How do you grip a helical surface where acidic side chains, which are costly to strip of water, sit among hydrophobic ones? That was the problem this site on the gammaproteobacterial regulatory protein RecX posed for a nanobody. All structures and binding changes below were predicted, not measured.

RecX sequence: MTEPRPSQEPKPLTEQELRQWLLGLLSRREYSALELKQKLKQKGASAEQITELLEWAQQRDYQNELRYARMQVNAKLHKGYGWFYISQFCAQQGIKKELQQQLLEELNIDWFEVATLAYRKKYADKPIADYQDKLKRIRYLQSRGFGSDTIQLVFAEIKEE

Starting nanobody: QVQLQESGGGLVQPGGSLRLSCAASGRTRHIRIMGWFRQAPGKGREFVASINWSDGSTDYTDSVKGRFTISRDNAKNTMYLQMNNLKPEDTATYYCARLIYSSAYSPEDSVTHWGQGTQVTVSS

Backbone model:
Amino acid sequence: MTEPRPSQEPKPLTEQELRQWLLGLLSRREYSALELKQKLKQKGASAEQITELLEWAQQRDYQNELRYARMQVNAKLHKGYGWFYISQFCAQQGIKKELQQQLLEELNIDWFEVATLAYRKKYADKPIADYQDKLKRIRYLQSRGFGSDTIQLVFAEIKEE
Amino acid sequence: QVQLQESGGGLVQPGGSLRLSCAASGRTRHIRIMGWFRQAPGKGREFVASINWSDGSTDYTDSVKGRFTISRDNAKNTMYLQMNNLKPEDTATYYCARLIYSSAYSPEDSVTHWGQGTQVTVSS
Repeated sequence: MTEPRPSQEPKPLTEQELRQWLLGLLSRREYSALELKQKLKQKGASAEQITELLEWAQQRDYQNELRYARMQVNAKLHKGYGWFYISQFCAQQGIKKELQQQLLEELNIDWFEVATLAYRKKYADKPIADYQDKLKRIRYLQSRGFGSDTIQLVFAEIKEE
Repeated sequence: QVQLQESGGGLVQPGGSLRLSCAASGRTRHIRIMGWFRQAPGKGREFVASINWSDGSTDYTDSVKGRFTISRDNAKNTMYLQMNNLKPEDTATYYCARLIYSSAYSPEDSVTHWGQGTQVTVSS
């Protein structure tokens, strides 16, 4: 008479263990809800556990989508990106369009200064050699996500230099 | 190239008032956002107030709301900070700043141009 040995399988983390791990992440930086969902899945949390943990973190203001989005927008502005680029990045991170619009209105961004910083980082004070060089520089600023009105202002000010 | 110069600092008793000025010169044509930061001894620079140059909208850190008023004079390219009911905690070097946005997670990171600073001391 023999009993089969029960197999040893890794046990999922308890909700309290997941909460402590989650607090550890959030103490170091802001995360999007989408990022946390992905990390919780990798830790083996069930869909129900993920929903409850995200709600718990949000109710306590440990996680906040607006704070995350604000941090990312600030980082991208400092690197010299325009709104078309930043909006696409935010969408990829799961930040809803309504929140993006709220943040855009809140920040009152000086797009001319951001675009000027991007231009100076790439070209410094190098004179525009010819019309084809100007078109290349325009395309560069477009690829960084700046709108045509902003780009026109940058070149108007460079001409005065 | 934008140059920013503060003035109006000084020594004042608790409860008193001061008005700081920041004159902008150089390439000021497209300034959109200006603000004030302050630095107490042993601390980093902290946001105080900002103003949108075009529509006049303002933002303040909580500790100065109701006591400080930021304003501008477009004809003079000058920003002001009216500081009322001053407290010892307001003692700091105050910096004029040009910002790329008016409200931010890390407001100091939004600054592209700094003034030289003016000292405000609130003491008996």

Numbering is sequential along each chain, not by an antibody scheme. Mutated positions are always the nanobody's, and each mutant was compared with its parent, the best design up to then.

Where R to N at position 29 (CDR1) and S to Y at position 103 (CDR3) were made, predicted affinity slipped. R29 had formed salt bridges with RecX E157 and E160, while S103 only grazed the target. The mutant could not be placed reliably, so the lost charge is only a plausible cause.

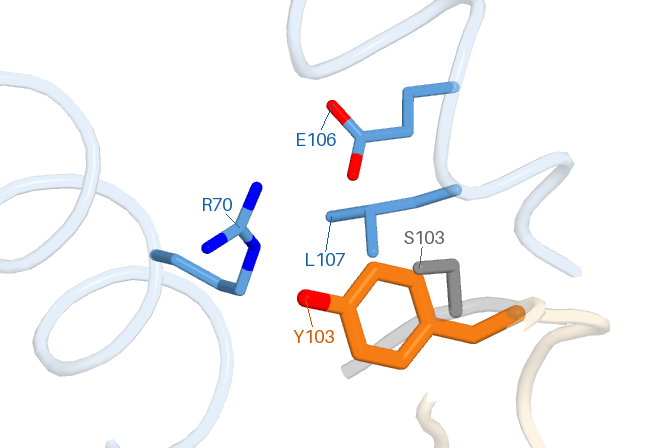
S to Y at position 103 near RecX R70, E106 and L107, with the old side chain gray, the new orange and target residues blue. The close-ups each come from a single predicted structure, whose polar contacts are dashed; the description keeps to bonds found in a majority of the models.

Due to R to Q at position 98, I to R at position 100 and S to R at position 103, all in CDR3, the modelled interaction was badly undermined. R98 had paired with RecX D110 and E113, and I100 had nestled against RecX L77, E113 and V114. No trustworthy structure emerged, but broken salt bridges and a partly buried charge could both hurt.

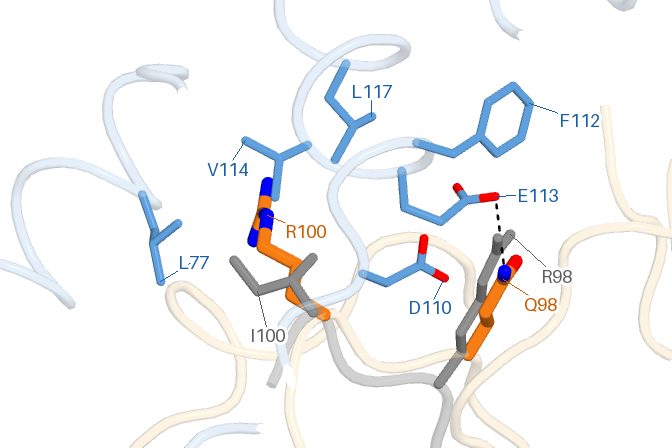
I to R at position 100 and R to Q at position 98, with RecX L77, D110, E113 and V114.

Predicted affinity for I to V at position 100 plus S to Y at position 103 was severely compromised, and the binding mode was uncertain. Valine may have underfilled isoleucine's space, though Y103 had now appeared in two losing mutants.

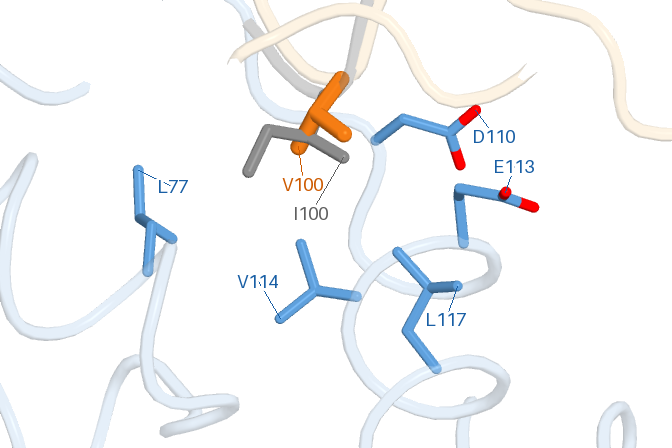
I to V at position 100, with RecX L77, E113 and V114.

R to F at position 27 (CDR1), I to L at position 100 and T to D at position 112 (CDR3) were flagged by the prediction as much looser than the parent. R27 had formed a salt bridge with RecX E161, and T112 a hydrogen bond with RecX E113. Without a dependable model, I can only suspect the lost charge pair and the acid set beside an acid.

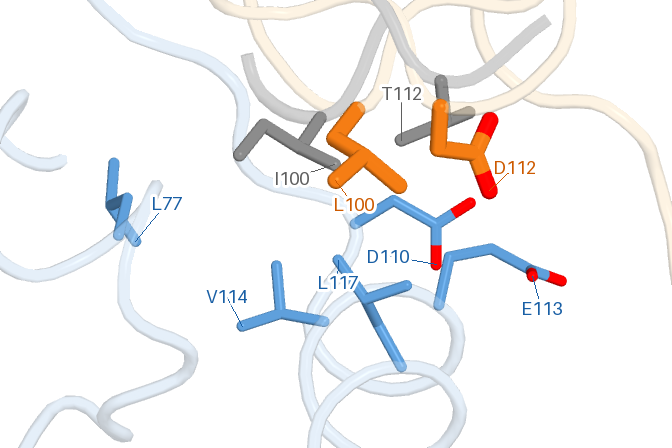
I to L at position 100 and T to D at position 112, with RecX L77, E113 and L117.

For H to R at position 30 (CDR1) with T to S at position 112, predicted binding was much higher. Histidine had hydrogen-bonded to RecX E157; arginine made a salt bridge there and still lay against RecX F112. Serine kept threonine's contacts with RecX E113 and L117. The new charge pair is an appealing explanation, but neither mutation was tested alone. Both were carried forward.

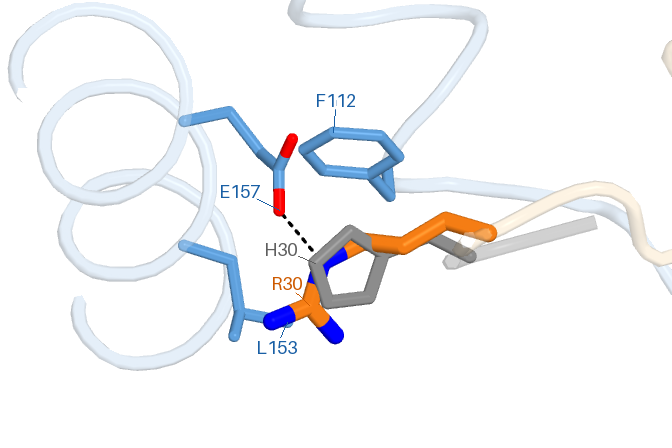
H to R at position 30, with RecX F112, L153 and E157.

According to the prediction, Y to F at position 101 and S to G at position 102, in CDR3, made the binder far worse at holding RecX. Phenylalanine kept the ring's packing but lost the hydrogen bond to RecX N74. Glycine kept the backbone bond to RecX L107, though it may have loosened the loop. Hydrogen bonds to RecX E106 and E113 also disappeared elsewhere.

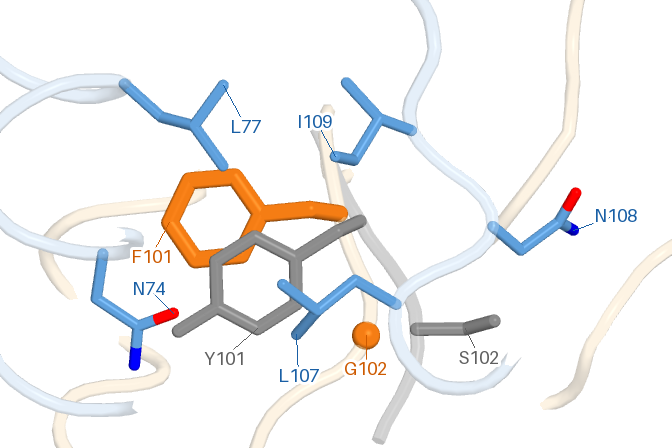
Y to F at position 101 and S to G at position 102, with RecX N74, L77, L107 and I109.

Where R to H at position 30 and D to L at position 109 (CDR3) were made, computed affinity fell sharply. The salt bridge to RecX E157 reverted to a hydrogen bond. D109 had hydrogen-bonded to RecX N74 and H78, whereas leucine merely leaned on H78, so both sites probably paid for lost polar contacts.

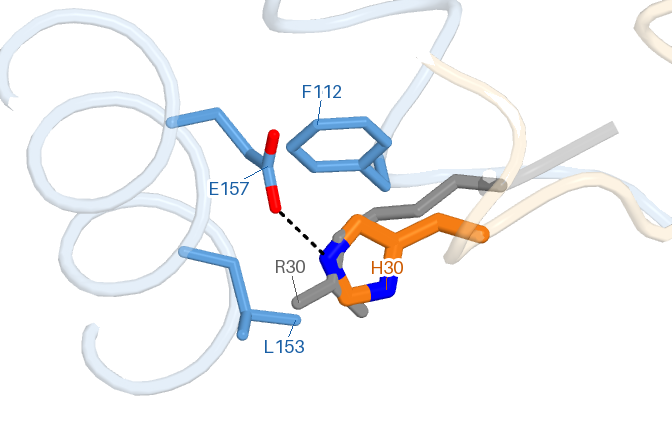
R to H at position 30, with RecX F112 and E157.

Due to I to L at position 100 and S to A at position 106 (CDR3), the predicted interaction was reinforced, and this mutant became the parent. Leucine kept the backbone bond to RecX D110 and the packing on E113 and V114, though not L77 in this model. Position 106 made no lasting contact either way. Nanobody R98 regained a salt bridge to RecX D110, but the contacts don't clearly explain the gain. Leucine's earlier loss may have reflected its companion mutations.

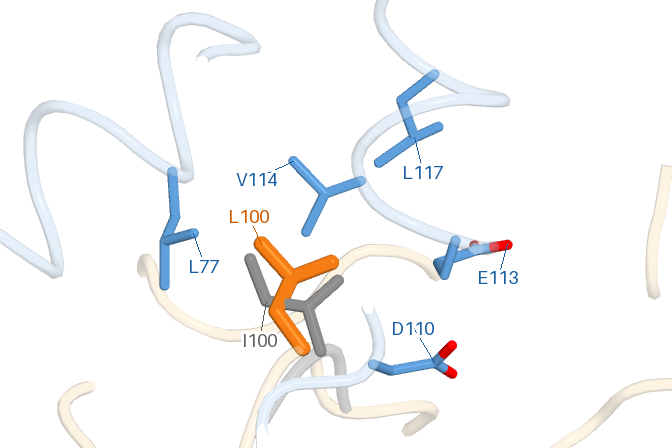
I to L at position 100, with RecX L77, D110, E113 and V114.

Predicted affinity for I to L at position 31 (CDR1), N to D at position 52 (CDR2) and A to P at position 104 (CDR3) was improved, and all three were kept. None of the old residues had touched RecX consistently, and of the new ones only D52 did, hydrogen-bonding to RecX N108. Nanobody R29 also settled against RecX E160. Proline might have stiffened CDR3, but the credit can't be divided.

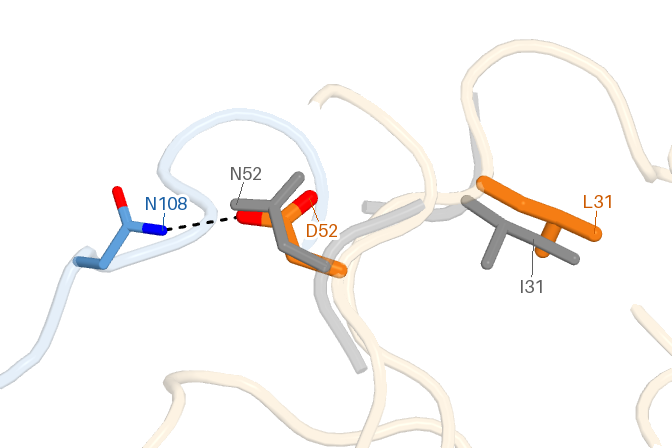
N to D at position 52 and I to L at position 31, with RecX N108.

For S to N at position 103 with S to T at position 112, computed binding was lower. Asparagine added a hydrogen bond to RecX E106, and threonine matched serine's contacts with RecX E113. Other contacts came and went, leaving no clear explanation.

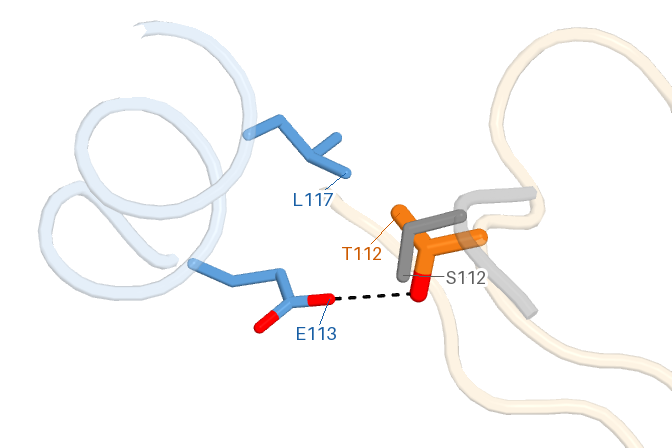
S to T at position 112, with RecX E113 and L117.

According to the prediction, R to A at position 30 and L to D at position 100 left the binder far less able to hold RecX. No convincing complex was found. Alanine could not replace the salt bridge to RecX E157. In the parent, L100 touched RecX L77, E113, V114 and L117, a greasy and acidic setting that presumably disfavored aspartate.

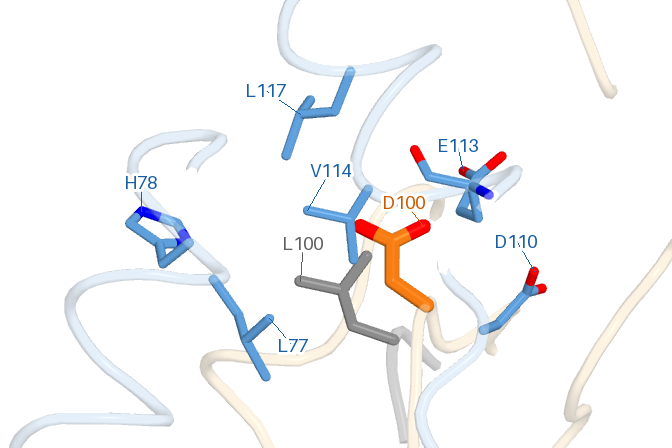
L to D at position 100, laid onto the parent's pose, with RecX L77, E113, V114 and L117.

Where R to G at position 30 and S to H at position 110 (CDR3) were made, predicted affinity dropped steeply. Glycine gave up the bridge to RecX E157 and most contact with F112. Histidine gained a hydrogen bond to the backbone of RecX N74, which serine had only brushed, but apparently could not compensate.

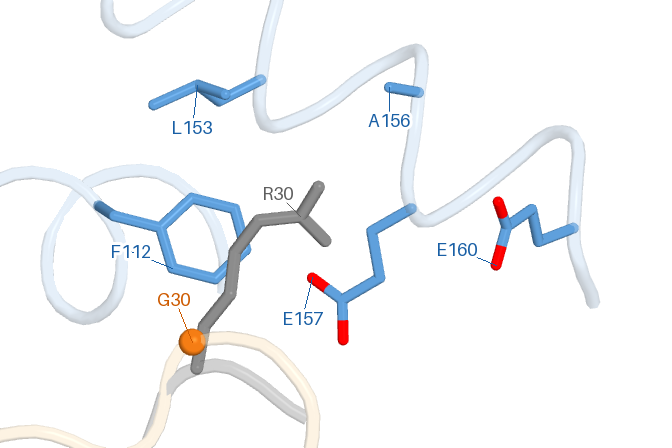
R to G at position 30, with RecX F112 and E157.

Due to L to Q at position 100 and D to L at position 109, the modelled interaction was undermined. Glutamine kept the backbone bond but stopped packing against RecX L77 and E113. Both position 109 and nanobody Y101 lost their hydrogen bonds to RecX N74. Each new side chain seemed mismatched to its site's polarity.

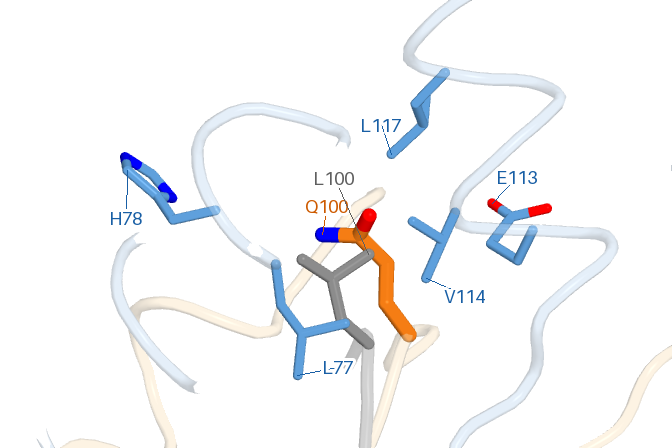
L to Q at position 100, with RecX L77, V114 and L117.

Expected affinity for R to H at position 30 plus D to E at position 109 was compromised. Histidine again offered RecX E157 only a hydrogen bond. Glutamate kept the backbone bond to RecX H78 but lost the bond to N74, suggesting that side-chain length mattered there.

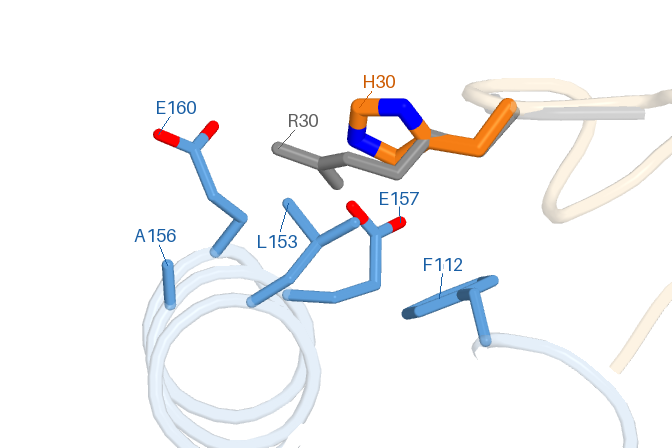
R to H at position 30, with RecX F112, E157 and E160.

R to L at position 30 and Y to E at position 101 were flagged in the prediction as far looser than the parent, with no reliable binding geometry. Leucine could not pair with RecX E157, and glutamate probably suited RecX L77, L107 and I109 much less than an aromatic ring had.

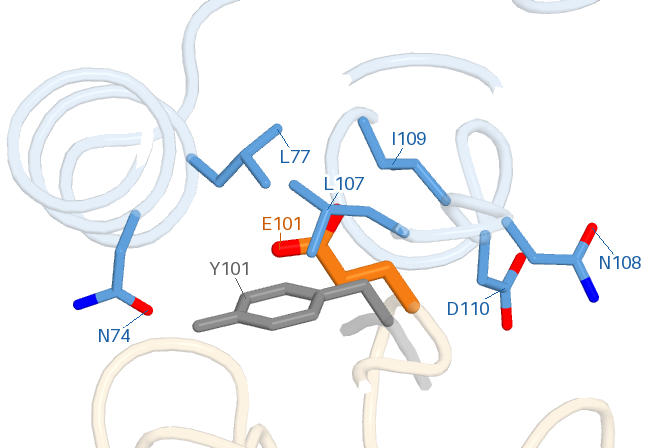
Y to E at position 101, laid onto the parent's pose, with RecX N74, L77, L107 and I109.

For R to Q at position 27, P to W at position 107 (CDR3) and D to R at position 109, predicted binding was lower. Glutamine removed a like charge near RecX R120 but traded the salt bridge with RecX E161 for a hydrogen bond. Tryptophan hardly touched RecX N74, where proline had rested, and arginine lost aspartate's bond to that residue. Any of these losses could have contributed.

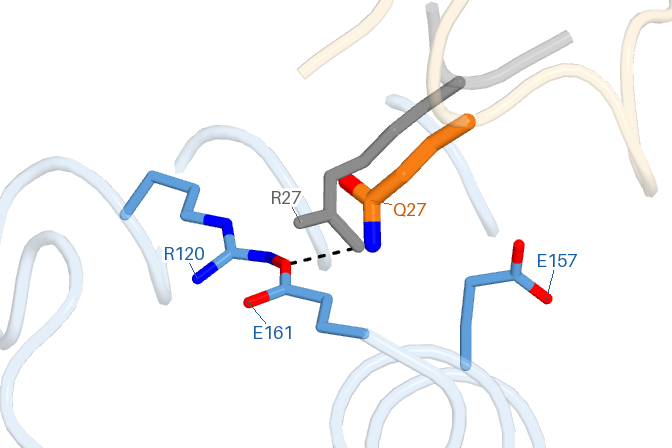
R to Q at position 27, with RecX R120 and E161.

The best design overall carried R30, L31, D52, L100, P104, A106 and S112, and was predicted to bind far better than the start.

Final sequence: QVQLQESGGGLVQPGGSLRLSCAASGRTRRLRIMGWFRQAPGKGREFVASIDWSDGSTDYTDSVKGRFTISRDNAKNTMYLQMNNLKPEDTATYYCARLLYSSPYAPEDSVSHWGQGTQVTVSS

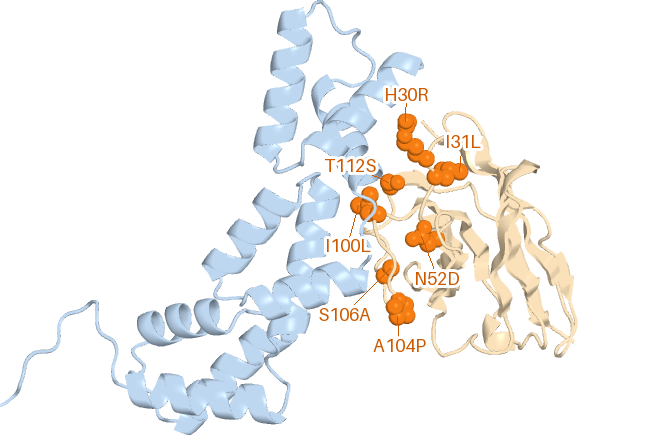
The final complex, with RecX pale blue, the nanobody pale orange and side chains that differ from the start as orange spheres.

So what did RecX want? The predictions favored nanobody arginines facing its acids: positions 27, 29 and 30 against E157, E160 and E161, and position 98 against E113. They favored an aliphatic side chain at 100, leucine in the best design, and tyrosine at 101, which combined packing with a hydrogen bond to RecX N74. Around these they favored short polar residues: D52 for RecX N108, S102 for L107, D109 for N74 and H78, and S112 for E113.

They disfavored removing those arginines, putting polar or charged residues at 100, and replacing Y101 or D109. Since every mutant combined mutations, each single-position preference remains an inference.